Researcher: How can a nanobody grip a surface where acidic and basic side chains crowd around small hydrophobic patches? That is the problem at this site on a domain of collagen XXI alpha 1 (UniProt Q96P44).

Target: GFDILLGLDVNKKVKKRIQLSPKKIKGYEVTSKVDLSELTSNVFPEGLPPSYVFVSTQRFKVKKIWDLWRILTIDGRPQIAVTLNGVDKILLFTTTSVINGSQVVTFANPQVKTLFDEGWHQIRLLVTEQDVTLYIDDQQIENKPLHPVLGILINGQTQIGKYSGKEETVQFDVQKLRIYCDP

Starting nanobody: EVQLVESGGGVVQPGGSLRLSCAASGFTFSSFGLFWYRQAAGIERELIAAIYRAGQTVYVDSVKGRFTISRDNSENTMYLQMNSLRAEDTGLYYCARREYKYVPGNYETYDVWGQGTLVTVSS

The predicted pose of the binder on its target:
Amino acid sequence: GFDILLGLDVNKKVKKRIQLSPKKIKGYEVTSKVDLSELTSNVFPEGLPPSYVFVSTQRFKVKKIWDLWRILTIDGRPQIAVTLNGVDKILLFTTTSVINGSQVVTFANPQVKTLFDEGWHQIRLLVTEQDVTLYIDDQQIENKPLHPVLGILINGQTQIGKYSGKEETVQFDVQKLRIYCDP
Amino acid sequence: EVQLVESGGGVVQPGGSLRLSCAASGFTFSSFGLFWYRQAAGIERELIAAIYRAGQTVYVDSVKGRFTISRDNSENTMYLQMNSLRAEDTGLYYCARREYKYVPGNYETYDVWGQGTLVTVSS
């Protein structure tokens, strides 16, 4: 698997830690002054397969729309994104599509609102060639179909914690951000 | 009102240099990535370079090593230094601020463009 926090040098860029006990540090406190961006070719030099699992553990107070993780084209468009919409309290998943170049799947099940309670939550997205399944805190929430995907281009940026459509960093706490590629 | 104004275009011989400027107003400049595009006659606009919030730069292969993009957030201005100019660099050069917003099923773009500045490379 790929550790996105390691790939973006979060341990070097984020000074503030969240301490679970005197001997255990649990995560990172990301402030708005930090820039968590890296060339996609440095993070995912072979790109991503059409099937993978995204796992994150975070808490946040943000009430706006922001991208927890995104892979942009060279000209700044989302190819992949996991988006937390604090206005409607829903989760969006963006990926590529043979239809119109991109597609956005909306997870609006009432259980998704739990993500916005300012507590720690795990998000797991199981992405296949045909569908995407959302799990929150180990509970399957919803499965949604996908149109056939295109591959990703690696000549742009991979970023975490950005307001959607902008380069400004969102203030949030994160313990885990990983990609697992199936054999 | 969001505005981008390009300047610095002109006529130059092959091998010469020009520096383009893009002055921005009406938005928080440091919150956006910024882009240079060019358009030759009869061709769609093509991206040539991008610069992101922390100064990360991206170039297309045709200009890599010859062009340098930079930004000055205190002056709300982006620059494109063009060296070793070739005839094929002739065109109208635009700066852009690129933005997207989610809509049902996809996203839509809300880009802002300048009027362009003409660069002519001829002997």

Modeller: The structures and all effects on binding are computed predictions, not measurements. Numbering runs sequentially along each chain, without an antibody scheme.

Researcher: Take R98E/Y100Q/T109Y in CDR3. R98 forms a salt bridge with target D75, Y100 hydrogen-bonds to target D67 and R70, and T109 rests against target R77. What happens?

Modeller: The variant ranks far worse than the start, with no reliable pose. Glutamate may repel target D75, though the three changes cannot be separated.

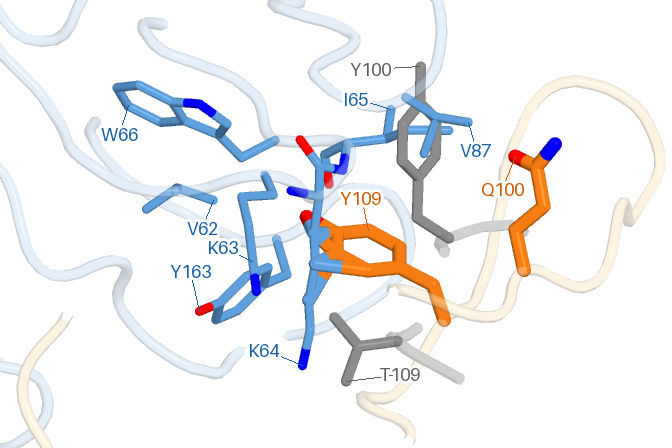
Y100Q/T109Y near target K63, W66 and Y163, with the old binder overlaid on the new pose, old side chains gray, new ones orange and target residues blue. Dashes in these pictures mark polar contacts in a single prediction; the discussion ignores those that don't recur across predictions.

Researcher: And G33K/Y52L/G105V? G33 grazes target E167, while Y52 and G105 hydrogen-bond to the backbone of target I74 and V104, respectively.

Modeller: It is predicted to be strongly deleterious, and its placement is uncertain. Lysine may be too large for glycine's space.

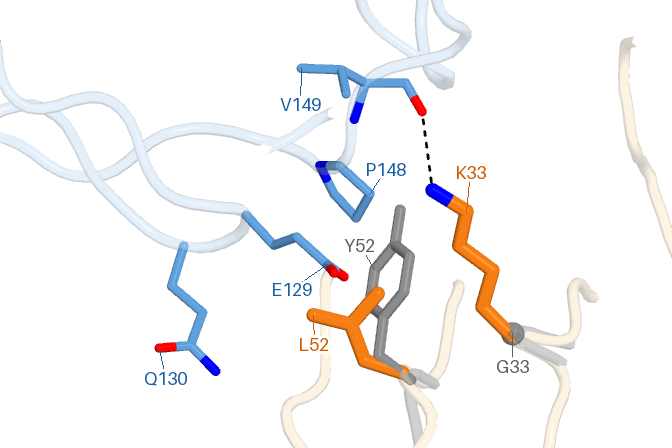
Y52L/G33K near target E129, Q130 and P148, with the old binder overlaid on the new pose.

Researcher: What about G33T/Q56T/N106W? G33 borders target E167, Q56 hydrogen-bonds to target D35, and N106 to target S102.

Modeller: The predicted effect is strongly negative. Without a trustworthy pose, crowding and lost hydrogen bonds are only guesses.

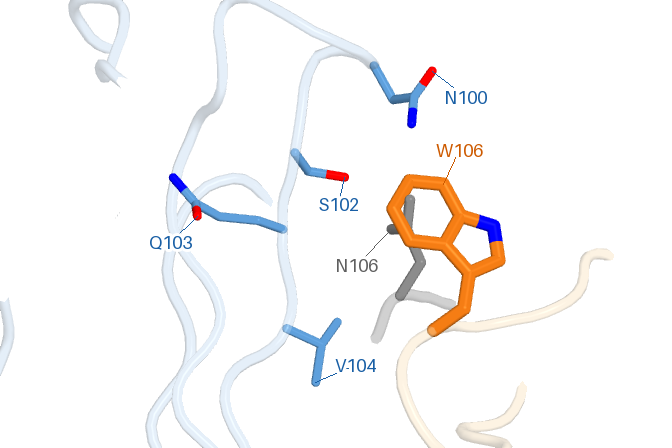
N106W near target S102, Q103 and V104.

Researcher: Consider F32Y/G33S/R98K. In CDR1, F32 lies against target K166 and G33 skims target E167. R98 pairs with target D75, close to the positive target R77.

Modeller: This ranks better and becomes the current lead. S33 hydrogen-bonds to target E167, which Y32 only brushes. K98 touches target D75, and framework Y37 gains a hydrogen bond to it. Serine's small hydroxyl plausibly suits the neighboring acid, but no change earns sole credit.

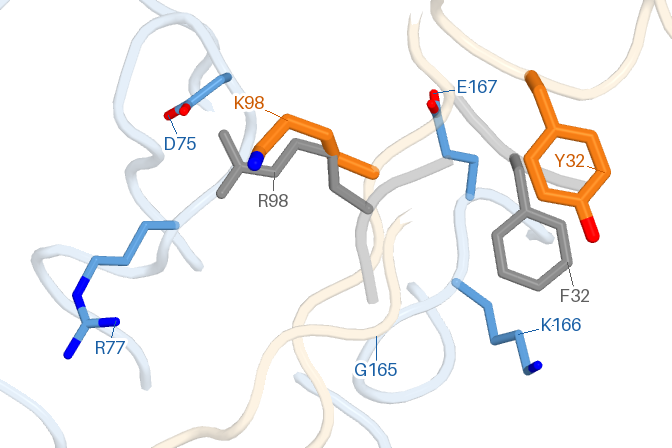
R98K/F32Y near target D75, R77, K166 and E167.

Researcher: From that lead, what does Y32F/K98E do? Y32 lightly touches target E167, and K98 meets target D75.

Modeller: It is predicted to destabilize the complex greatly, leaving no dependable pose. Since the start accommodates F32, suspicion falls on placing an acid beside target D75.

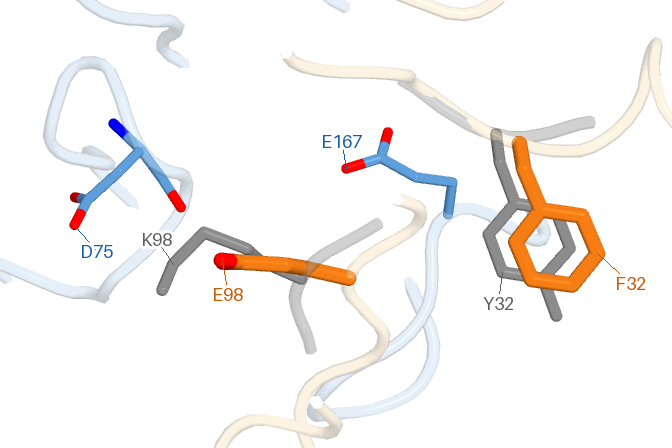
K98E/Y32F near target D75 and E167.

Researcher: What about Y100A alone? In the current lead, that ring sits against target P78.

Modeller: It probably ranks worse. The pose shifts, A100 touches target G165, and binder Y102 and Y107 lose contact with target L92 and P78, respectively. The ring may help position its neighbors.

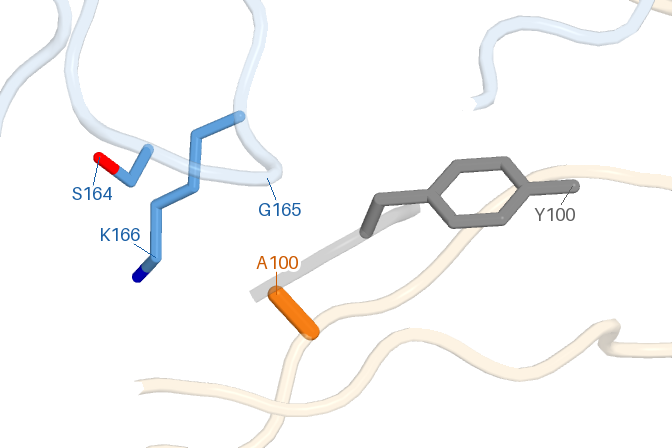
Y100A near target S164, G165 and K166, with the old binder overlaid on the new pose.

Researcher: And N106S, where the asparagine hydrogen-bonds to target S102?

Modeller: It is predicted to be beneficial and joins the current lead. S106 hardly reaches target V104, but Y100 gains a backbone hydrogen bond with target G165, and Y102 bonds to target T94. A smaller residue may let CDR3 settle more favorably.

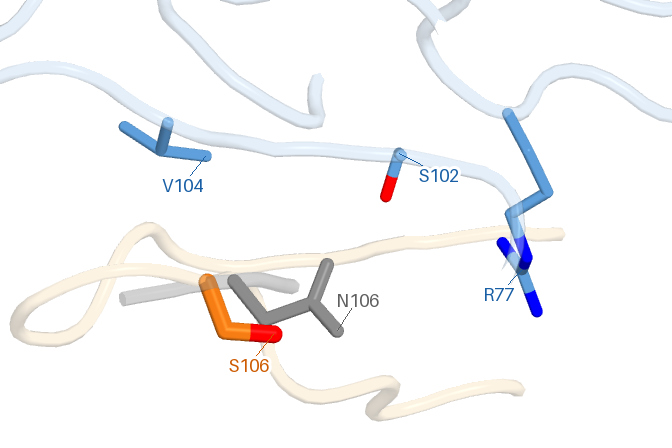
N106S near target R77, S102 and V104.

Researcher: How does F35H/T109Q fare? F35 leans on target D75, and T109 on target R77.

Modeller: It ranks far worse. H35 hydrogen-bonds to the backbone of target I74 while Y52 loses its bond there, Y37 releases target D75, and Q109 scarcely meets target R77. Hydrogen bonds gained elsewhere apparently cannot offset the disturbed packing.

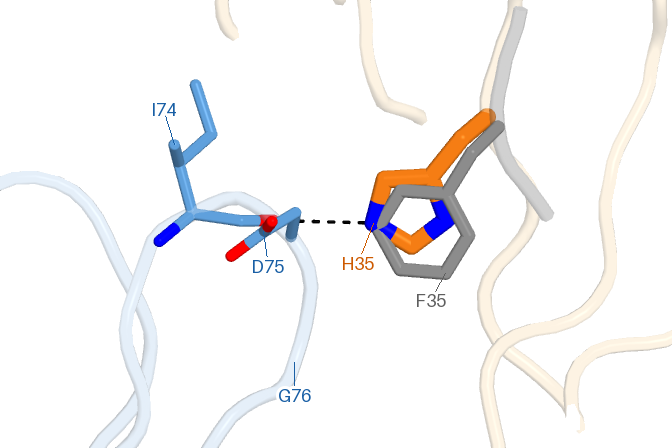
F35H near target I74, D75 and G76.

Researcher: Now Y32Q/Y52H/Q56D. In this lead Y32 hydrogen-bonds to target E168, Y52 contacts target L39, I74 and Q157, and Q56 touches target L39.

Modeller: The predicted effect is strongly negative, and the pose is unresolved. Losing two tyrosines could cost packing, and aspartate may suit the surroundings of target E38 and L39 poorly.

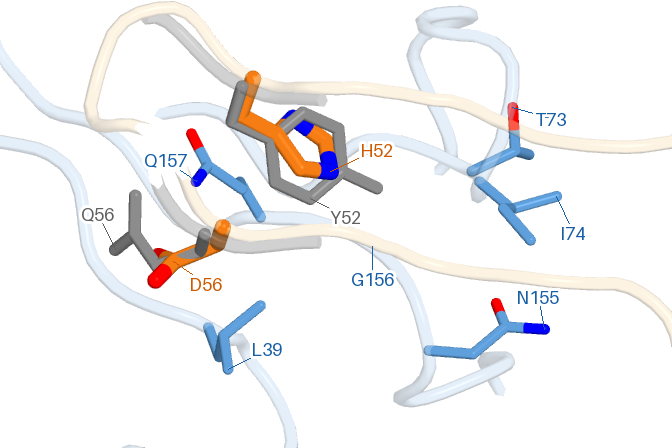
Y52H/Q56D near target L39, I74 and Q157.

Researcher: What about F35W/Y102H? F35 contacts target D75. Y102 nestles among target T83, L92, V104 and S164, hydrogen-bonding to target T94.

Modeller: It is predicted to be neutral, so the lead stays. W35 keeps contact with target D75 and bonds to the backbone of target I74. H102 bonds to target T83 and S164. These gains may balance losses, including the salt bridge that K98 makes with target D75 in the lead.

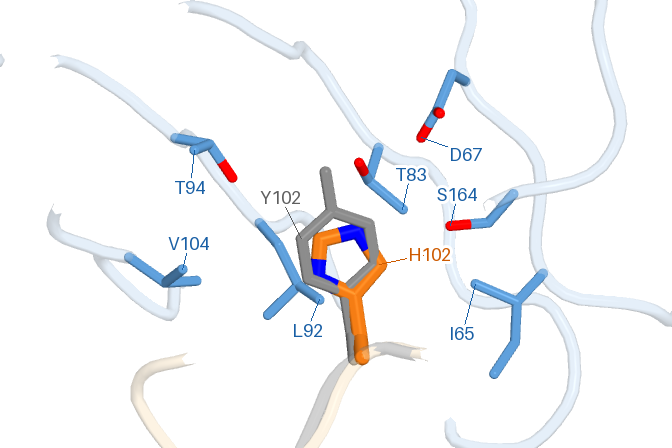
Y102H near target T83, L92 and S164.

Researcher: And F35Y/R53S/Q56H? F35 meets target D75, and Q56 target L39. R53 touches target D35 and bonds to the backbone of target E167, near target K162.

Modeller: It ranks slightly better, and all three changes carry forward. Y35 stays against target D75, S53 hydrogen-bonds to target D35, and H56 bonds to target E38 while still touching target L39. Removing arginine may ease repulsion from target K162, though no variant isolates that.

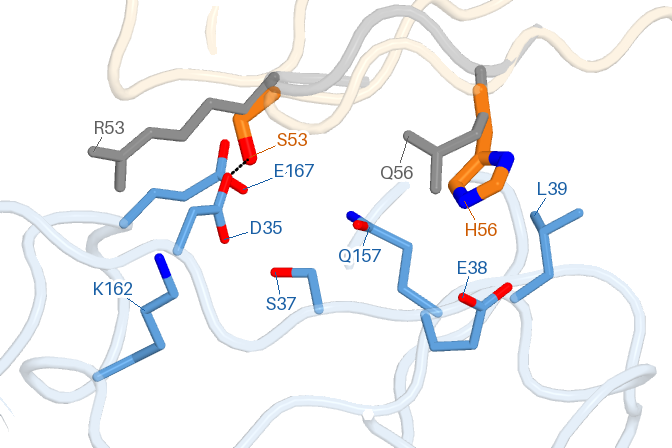
R53S/Q56H near target D35, E38, L39 and K162.

Researcher: Consider S31Y/Y52L/T109W. S31 grazes target E167, and T109 touches target R77. Y52 covers target L39, G156 and Q157 and bonds to the backbone of target I74.

Modeller: This is predicted to destabilize the complex. Y31 reaches target E168 and W109 spans target R77 and P78, but L52 retains only target Q157, and K98 loses its salt bridge. Leucine's lack of a ring and hydroxyl may outweigh the added packing.

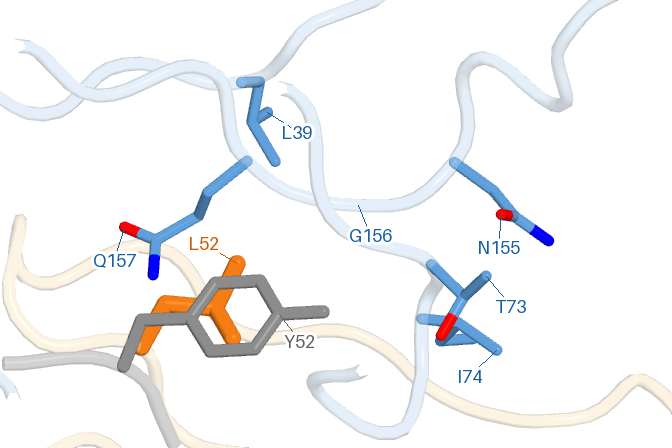
Y52L near target L39, I74, G156 and Q157.

Researcher: What does G105F do? The glycine shares a backbone hydrogen bond with target V104.

Modeller: The predicted effect is neutral, and the lead keeps glycine. F105 preserves the bond, presumably because it needs no particular side chain.

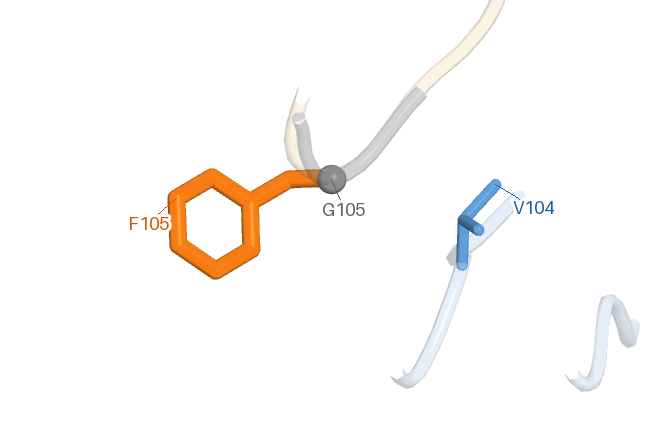
G105F beside target V104.

Researcher: And Y52T/Y100P/D111Q? Y52 contacts target L39, I74, G156 and Q157. Y100 touches target P78 and shares a backbone bond with target G165, while D111 forms a salt bridge with target R77.

Modeller: It is predicted to be strongly deleterious, with no credible placement. Threonine offers less surface, proline constrains the backbone, and glutamine lacks the charge. Any of these could contribute.

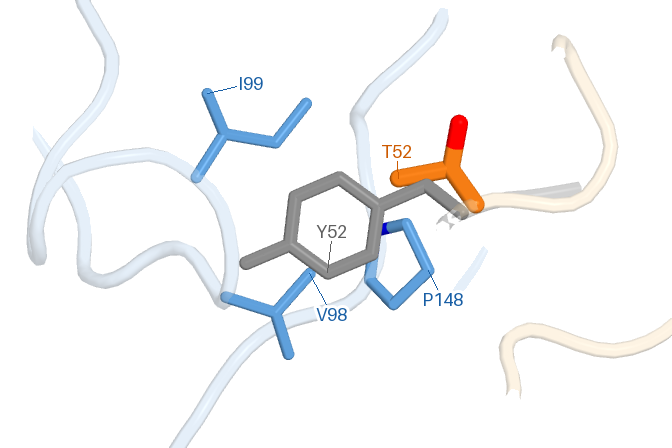
Y52T near target V98, I99 and P148, with the old binder overlaid on the new pose.

Researcher: Which design ranks best overall?

Modeller: The one carrying F32Y/G33S/F35Y/R53S/Q56H/R98K/N106S. It ranks far better than the start, with a confidently predicted interface.

Its sequence: EVQLVESGGGVVQPGGSLRLSCAASGFTFSSYSLYWYRQAAGIERELIAAIYSAGHTVYVDSVKGRFTISRDNSENTMYLQMNSLRAEDTGLYYCARKEYKYVPGSYETYDVWGQGTLVTVSS

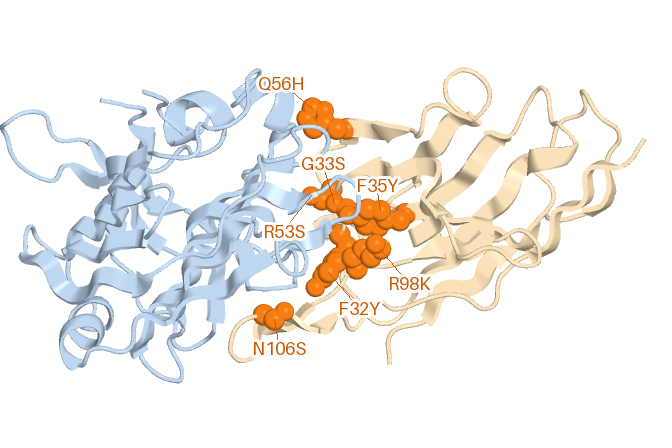
The whole final complex, with the target pale blue, the binder pale orange and side chains that differ from the start as orange spheres.

Researcher: So what does this target want from a binder?

Modeller: The predictions favor aromatic packing bordered by matched charges. Y52 lies over target L39 and Q157, Y100 and Y107 meet target P78, and Y102 covers target L92 and V104. Hydrophobic L47 and V58 contact target I74, while Y32 and Y35 lie against target E168 and D75, respectively. Binder K98, E99 and D111 pair in turn with target D75, K166 and R77.

They also favor serines at binder positions 33, 53 and 106, and a hydrogen-bonding residue at 56, although only N106S is isolated. Position 105 contributes its backbone and tolerates phenylalanine. The predictions argue against an acid at 98, bulk at 33, and giving up the tyrosines at 52 or 100, with most of that evidence coming from combined changes.